The target, a lipocalin-like domain-containing protein from a Marinimicrobia bacterium: MKLFTILFTLMMMSCTISNESVINGAWQYVSGNYKSDDSTTNITSDDVKSIKIYSNNHYSLITQFVSSDNFFAHSGLFNLDGESYTESFKIHKNTEKIGKSETFRYELNNNQLIISNDYMREVWEKIEE

The starting binder, a helical miniprotein of 64 residues: MTKEEILKLAEDVVKNGSKEAAEALVDYLDENGKTVDDIYRDNYLKWLILQVAVIKARAARAAQ

Modelled complex:
């Protein structure tokens, strides 16, 4: 009795690149479109330098405004679930955010990450090296 | 000046490069001793727009 069998096993080892694997690494802010009331504003990396780093289930973000000493930073956990991207804040410039989360829609490929909701759409690009 | 009026000036600076809005924005902050964080602390999107606008407006004034 025995068995054996199955040649299927090797076919099920096909490599697919997951979004969790693709997002790992460093990303730089390219641009954002921001809606407020009845207005839409575009901001780009000409005015805002930002780097977001993902590793395992953690992220860190540092933003600096061009020609300024002003920094904005936060870090914590992130999660990808279907089309949803959630940041859970452990360290934040605004301490009232610590322990809270924000969820966005996301689109991701090897070179581009887009994060959005009803009020904003940000484009990030992979930093190669 | 209300937070909403301040944001409208900031949007005009960022979107249109308005010199009038830039002057008004810097004057308001300086006359009242306020910073961007004093206006918008908890709303990231509005805070970001105002930060960019104020930086541009102060740079424009310094270039005069």
């Amino acid at each position: 009795m025995k068995l054996f069998t199955i040649l299927f096993t090797l076919m099920m080892m096909s490599c697919t690149i997951s979004n969790e694997s693709v997002i790992n690494g460093a990303w730089q802010y390219v641009s954002g479109n921001y809606k407020s009331d009845d207005s839409t504003t575009n901001i780009t990396s000409d005015d805002v330098k930002s780097i977001k780093i993902y590793s395992n289930n953690h992220y860190s973000l540092i933003t600096q405004f061009v020609s300024s000493d002003n920094f904005f930073a936060h870090s914590g956990l992130f999660n990808l679930d279907g089309e949803s991207y959630t940041e859970s804040f452990k360290i934040h410039k605004n301490t009232e955010k610590i322990g809270k989360s924000e969820t966005f829609r996301y689109e991701l490929n090897n070179n581009q990450l887009i994060i959005s909701n009803d009020y904003m759409r940000e484009v990030w690009e992979k930093i190669e090296e | 000046m209300t937070k909403e009026e301040i944001l409208k000036l900031a949007e005009d600076v960022v979107k249109n490069g308005s010199k009038e809005a830039a002057e008004a924005l810097v004057d308001y902050l300086d006359e009242n001793g306020k910073t961007v964080d004093d206006i918008y602390r908890d709303n990231y999107l509005k805070w970001l727009i105002l930060q960019v606008a104020v930086i541009k407006a102060r740079a424009a004034r310094a270039a005069q």

The site lies mostly on the target's β-strands, where Tyr34, Ile43, Phe65 and Phe72 offer a hydrophobic surface among polar neighbours such as Thr41, Thr63 and His74. The binder lays its fourth helix across this surface, while its first helix reaches the target's Ser36, Ser39 and Thr41. Salt bridges include binder Asp37 with target Lys93 and binder Lys56 with target Asp47.

Every structure here is computed, and every verdict on binding is a prediction, with nothing measured. Each round makes one or more swaps in the incumbent, the best binder so far.

## Round 1

Arg41→Lys + Trp47→Tyr + Gln51→Met: keep or toss? Keep; predicted binding improves. On the fourth helix, Tyr47 retains tryptophan's contacts with target Phe65 and Phe72 and adds Lys93. Met51 still lies against target Phe65 and also reaches Asn70. In the preceding loop, Lys41 gives up arginine's backbone hydrogen bond to target Asn94. Broader packing may outweigh that loss, but no single swap can take the credit. All three go forward.

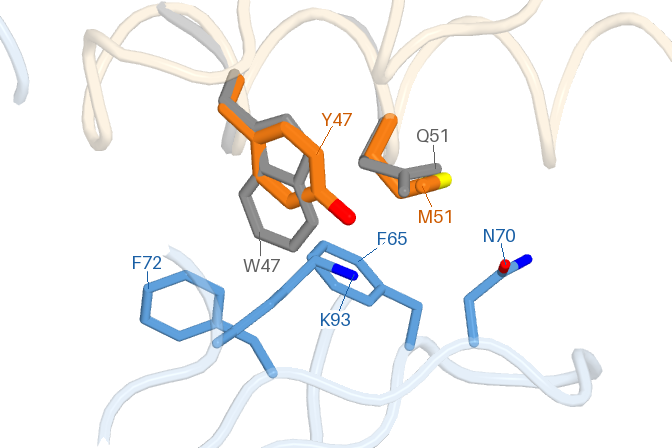
Trp47→Tyr + Gln51→Met beside target Phe65, Asn70, Phe72 and Lys93, with old side chains gray, new ones orange and target residues blue. Throughout, dashed lines are the polar contacts of just the one model drawn; the description keeps to bonds found in a majority of the models.

## Round 2

Suppose we introduce Glu11→Ser + Val14→Ala + Leu48→Met: what happens to binding? It is predicted to decrease sharply, so the incumbent stays. On the first helix, Ser11 hydrogen-bonds to target Ser39 instead of Ser36, Ala14 hardly reaches Thr41, and the binder's Lys15 loses its contacts. On the fourth, Met48 keeps target Ile43 and Phe65 but lets go of Tyr34. Both helices lose contacts, and we cannot apportion the blame.

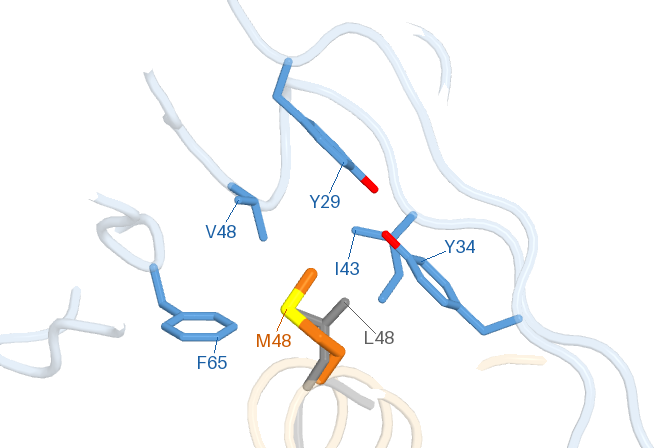
Leu48→Met among target Tyr34, Ile43, Val48 and Phe65.

## Round 3

Up, down or flat: binding after Ile49→Met? Far down, by prediction. Ile49, on the fourth helix, rests against target Thr41. The methionine variant yields no reliable bound arrangement, so there are no new contacts to read. Perhaps a compact, branched side chain fits where a longer, flexible one does not.

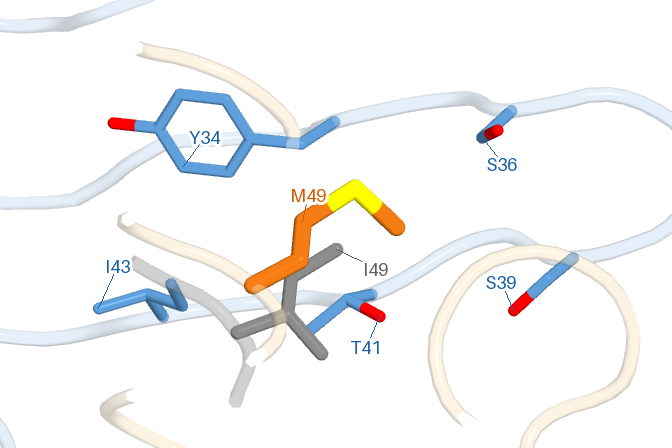
Ile49→Met near target Tyr34, Thr41 and Ile43.

## Round 4

What is the net effect of Leu48→Tyr? A net gain in predicted binding, and the swap joins the incumbent. Leucine sat against target Tyr34, Ile43 and Phe65. Tyrosine instead lies against Thr63, Phe65 and Phe72 and hydrogen-bonds to Thr63, while the binder's Tyr44 picks up a bond to target Glu122. A ring tipped with a hydroxyl plausibly suits a spot where a threonine lies beside two phenylalanines.

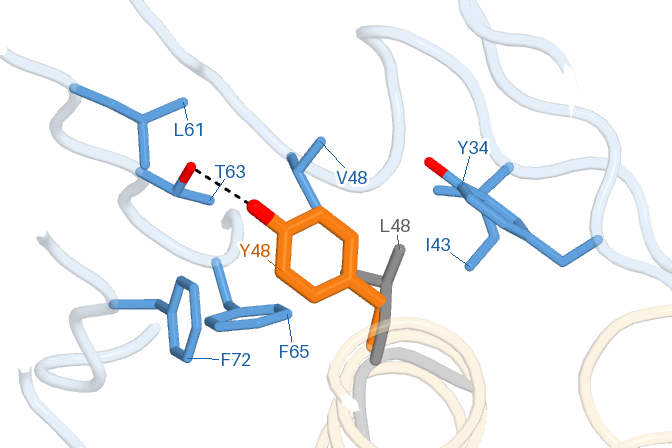
Leu48→Tyr among target Tyr34, Ile43, Thr63, Phe65 and Phe72.

## Round 5

Do we keep or toss Tyr48→Ala? Toss; modelled binding worsens greatly. Alanine touches only target Phe65, giving up Phe72 and both the packing and the hydrogen bond at Thr63. The bond from binder Tyr44 to target Glu122 goes too. A lone methyl group probably leaves the middle of the interface underfilled.

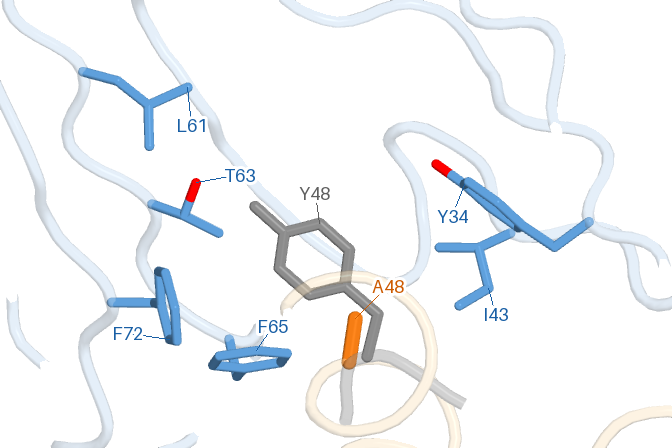
Tyr48→Ala facing target Thr63, Phe65 and Phe72.

## Round 6

If we introduce Tyr44→Glu, what does binding do? It increases in the prediction, and Glu44 is carried forward. Near the start of the fourth helix, tyrosine leaned on target Phe72 and hydrogen-bonded to Glu122. Glutamate keeps the Phe72 contact but bonds to His74. Its carboxylate is a good acceptor for a histidine NH, which may make this the better pairing.

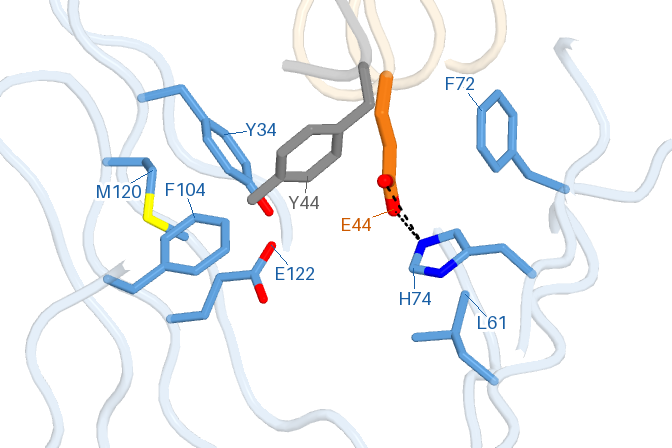
Tyr44→Glu near target Phe72, His74 and Glu122.

## Round 7

With Glu44 in place, is binding up, down or flat after Tyr48→Ala? Down, as computed. Again the Thr63 and Phe72 contacts vanish, leaving alanine with only target Phe65. The drop is less severe than before, but the ring seems to matter with either neighbour at position 44. Tyr48 stays.

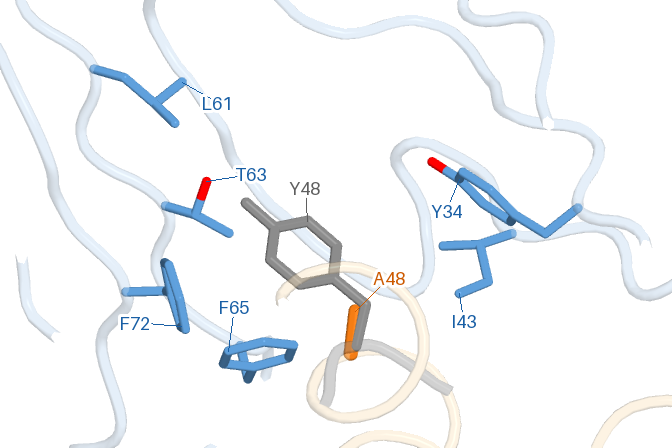
Tyr48→Ala in the Glu44 binder, with target Thr63, Phe65 and Phe72.

## Round 8

What is the net effect when the incumbent takes Tyr48→Phe? A net loss in predicted binding. Phenylalanine packs widely, against target Tyr34, Ile43, Val48, Thr63 and Phe65, but it leaves Phe72 and cannot hydrogen-bond to Thr63. Only the hydroxyl has been removed, so we can infer that it matters, through its bond, through positioning the ring, or both.

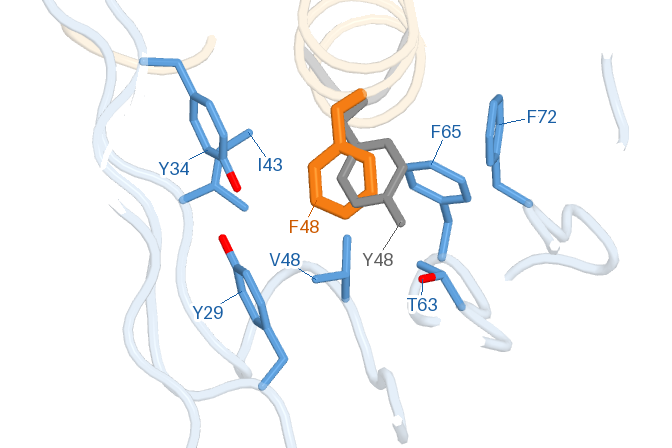
Tyr48→Phe among target Tyr34, Ile43, Val48, Thr63, Phe65 and Phe72.

## Round 9

Lys8→Glu + Lys19→Ser + Glu44→Gly: keep or toss? Toss; binding is expected to worsen. Positions 8 and 19, on the first and second helices, have no lasting target contact before or after. Gly44 forfeits target Phe72 and His74, although binder Leu45 finds extra contacts. Glycine, which also tends to destabilize helices, is the natural suspect, but it is not tested alone.

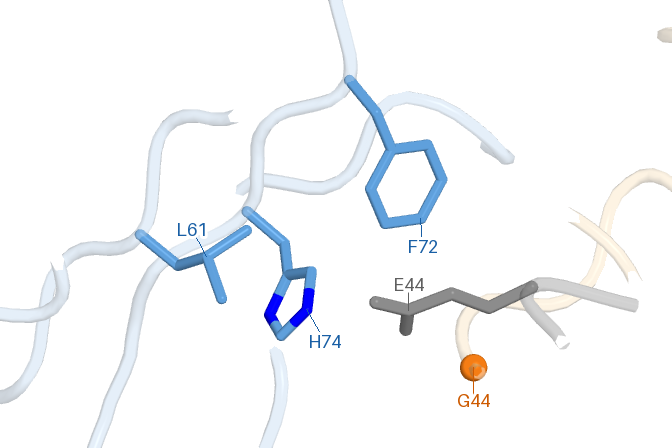
Glu44→Gly beside target Leu61, Phe72 and His74.

## Round 10

Say we introduce Leu45→Ile: what happens? Predicted binding stays about where it is, and the incumbent keeps leucine. Both isomers nestle against target Tyr34 and Met120 from the fourth helix. This patch apparently accepts either branching pattern in a hydrophobic side chain of this size.

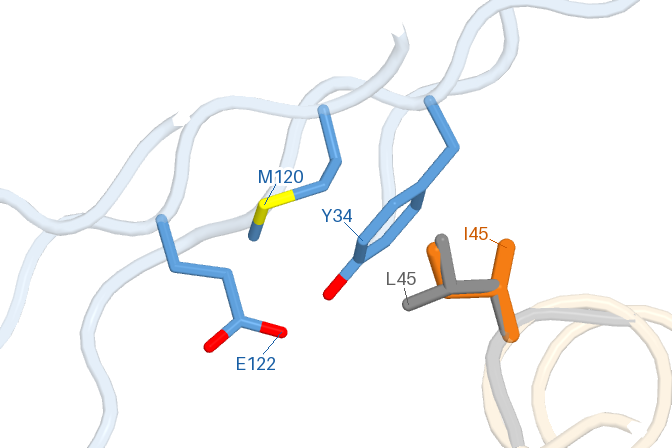
Leu45→Ile near target Tyr34, Met120 and Glu122.

## Round 11

Up, down or flat after Ile55→Glu? Down, the prediction says. Farther along the fourth helix, glutamate keeps isoleucine's contacts with target Phe65 and Ser68, and adds hydrogen bonds to Ser68 and the backbone of Val66. Those bonds may not repay the cost of stripping water from a charge beside a phenyl ring. Ile55 remains.

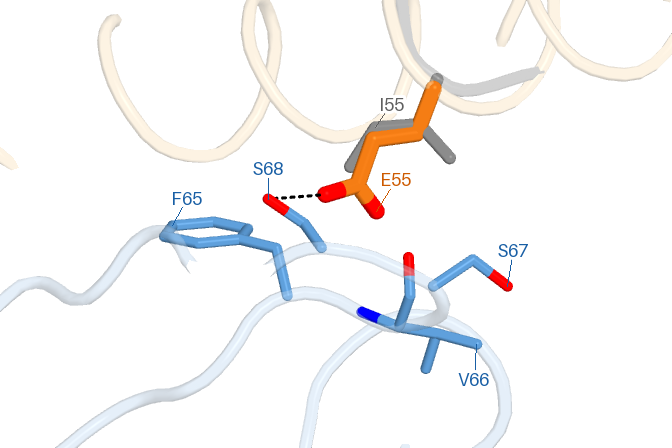
Ile55→Glu beside target Phe65, Val66 and Ser68.

## Round 12

What is the net effect of Lys41→Asp? Essentially none on computed binding, so lysine stays. This loop residue goes from resting on target Asn94 to just grazing it. Elsewhere, small changes run both ways: binder Tyr40 gains Asn94, for instance, while Leu45 loses target Met120. Tolerance of a charge reversal suggests that position 41 is peripheral.

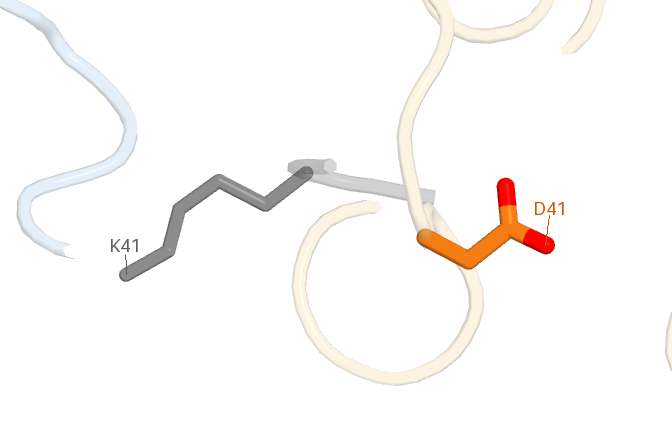
Lys41→Asp, with the old binder laid onto the new pose and no target residue close enough to draw.

## Round 13

Keep or toss Val14→Ala + Glu44→Asp + Val52→Phe? Toss; predicted binding is much worse. Ala14 only brushes target Ser39 and Thr41. The shorter Asp44 keeps target Phe72 but bonds to His92 instead of His74. On the fourth helix, Phe52 keeps target Phe65 and trades Asp47 for Ile43 and Val48, while binder Tyr48 stops packing against Thr63. The bulky ring may disturb the fit, though any of the swaps could contribute.

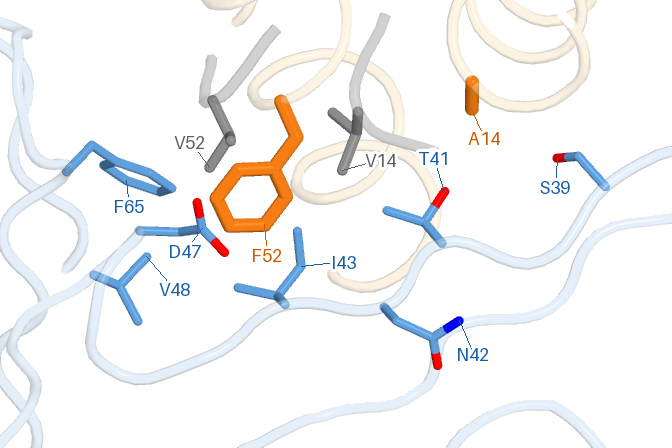
Val52→Phe + Val14→Ala near target Thr41, Ile43, Asp47, Val48 and Phe65.

## Round 14

What happens if we introduce Val52→Tyr alone? Modelled binding decreases steeply. Valine touches target Asp47 and Phe65, whereas tyrosine leaves Phe65 and spreads over Thr41, Ile43 and Asp47. Binder Tyr47, Ile49 and Ile55 each lose a contact as well. The likely reading is that a large ring here unseats the helix, so Val52 is retained.

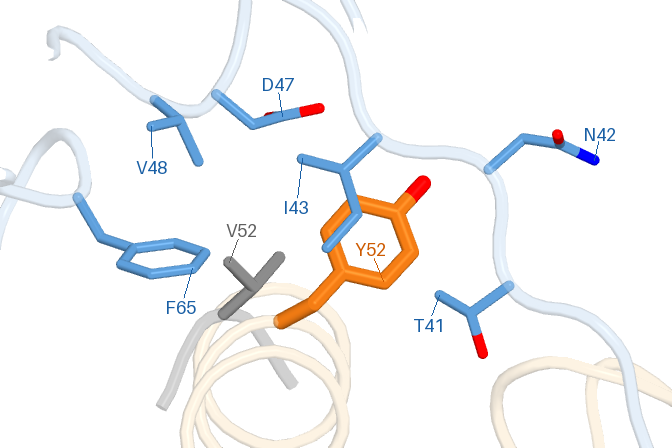
Val52→Tyr among target Thr41, Ile43, Asp47 and Phe65.

## Round 15

Is binding up, down or flat after Glu44→His? Down, by prediction. Histidine still meets target Phe72, but the hydrogen bond to His74 is gone. Being polar is apparently insufficient here, and glutamate's reach and charge probably both help.

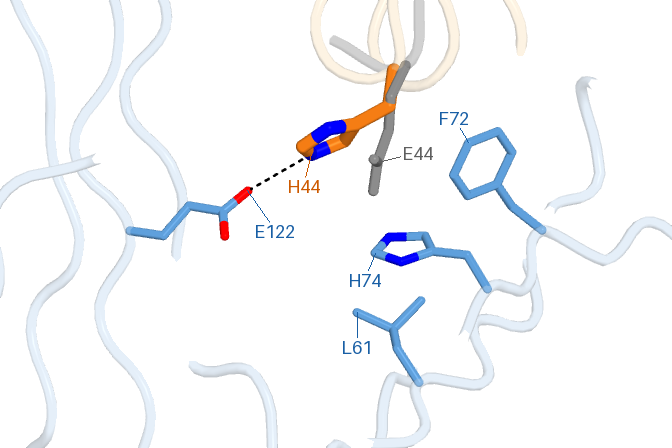
Glu44→His near target Phe72, His74 and Glu122.

## Round 16

What is the net effect of Glu44→Gly + Lys46→Ile + Tyr48→Leu? A large net loss in predicted binding. Gly44 scarcely meets target Phe72 and has no bond to His74. Leu48 returns to target Tyr34, Ile43 and Phe65, abandoning Thr63 and Phe72. Position 46, also on the fourth helix, has no persistent partner either way. The result fits the removal of both hydrogen bonds, without isolating either.

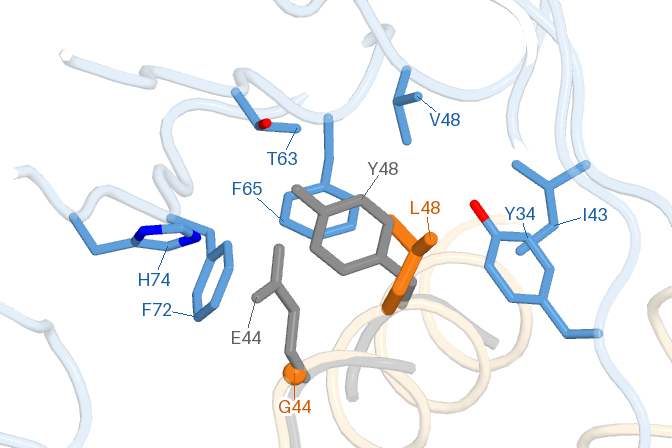
Tyr48→Leu + Glu44→Gly near target Tyr34, Ile43, Thr63, Phe65, Phe72 and His74.

## Round 17

Glu44→Val: keep or toss? Toss; computed binding worsens. Valine preserves the contact with target Phe72 but has nothing with which to hydrogen-bond to His74. Tyrosine, histidine and valine all touch Phe72 and all trail glutamate, which points to the His74 bond as the likely difference.

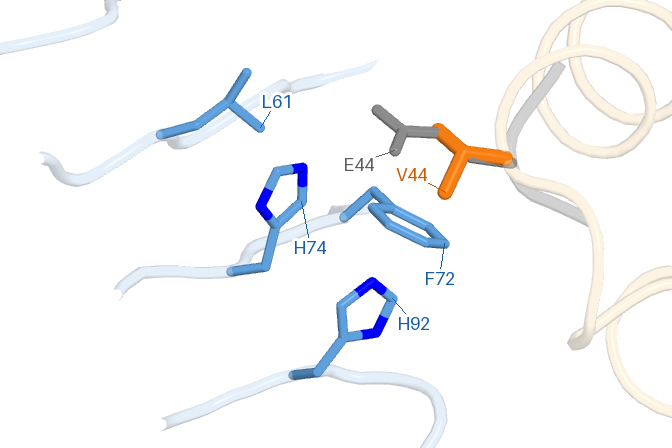
Glu44→Val beside target Phe72, His74 and His92.

## Round 18

Suppose we introduce Asp37→Glu: what does binding do? It is predicted to decrease, and aspartate stays. Either acid, on the third helix, forms a salt bridge with target Lys93. Elsewhere new hydrogen bonds appear, and binder Glu44 comes close to the like-charged target Glu122. That repulsion could contribute, but the contacts do not clearly explain the loss.

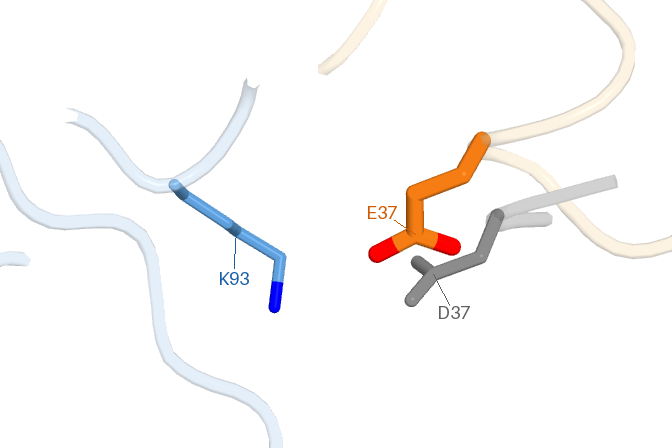
Asp37→Glu with target Lys93.

## Round 19

Up, down or flat after Tyr48→Ser? Far down, in the prediction. Serine has a hydroxyl but touches only target Phe65, with no bond to Thr63. The whole binder shifts, picking up polar contacts while its Val14, Leu45 and Ile55 lose target Thr41, Met120 and Ser68, respectively. The hydroxyl seems useful only with a ring to fill the space and deliver it.

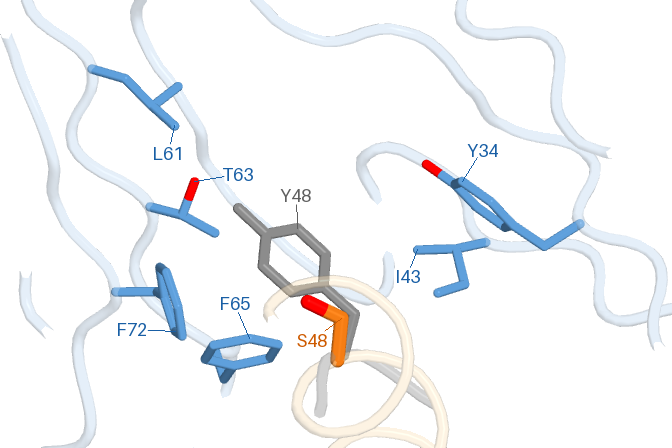
Tyr48→Ser facing target Thr63, Phe65 and Phe72.

## What this target wants

The best design overall is the incumbent from round 6: MTKEEILKLAEDVVKNGSKEAAEALVDYLDENGKTVDDIYKDNELKYYILMVAVIKARAARAAQ

It carries Arg41→Lys + Tyr44→Glu + Trp47→Tyr + Leu48→Tyr + Gln51→Met. Its modelled interface is confident, and it is predicted to bind far better than the starting design.

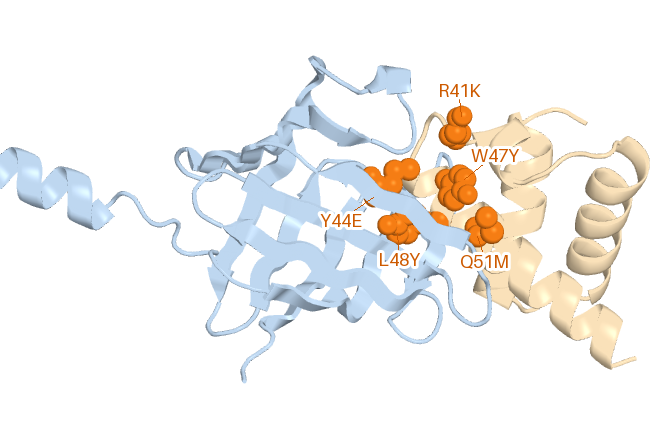
The whole final complex, with the target pale blue, the binder pale orange and the side chains that differ from the start as orange spheres.

The predictions favor a fourth helix that covers target Phe65 and Phe72 while supplying well-placed hydrogen bonds. Binder position 48 does best with tyrosine, whose ring packs there and whose hydroxyl meets target Thr63. Position 44 does best with glutamate, reaching target His74.

Around these, the predictions favor hydrophobic side chains of modest size: leucine or isoleucine at 45, isoleucine at 49 and 55, and valine at 52. Binder Tyr47 and Met51 extend the packing, though their benefit is seen only as part of a group. At the rim, aspartate is preferred to glutamate at 37, facing target Lys93, while 41 accepts either charge. The first helix's Glu11 and Val14 are prudent to retain, although neither is tested alone.

The predictions argue against shrinking Tyr48 or removing its hydroxyl, giving up the His74 bond, and placing methionine at 49, a large ring at 52 or glutamate at 55. Extra contacts alone do not raise predicted binding; this target appears to reward side chains that fit their space and leave their neighbours seated.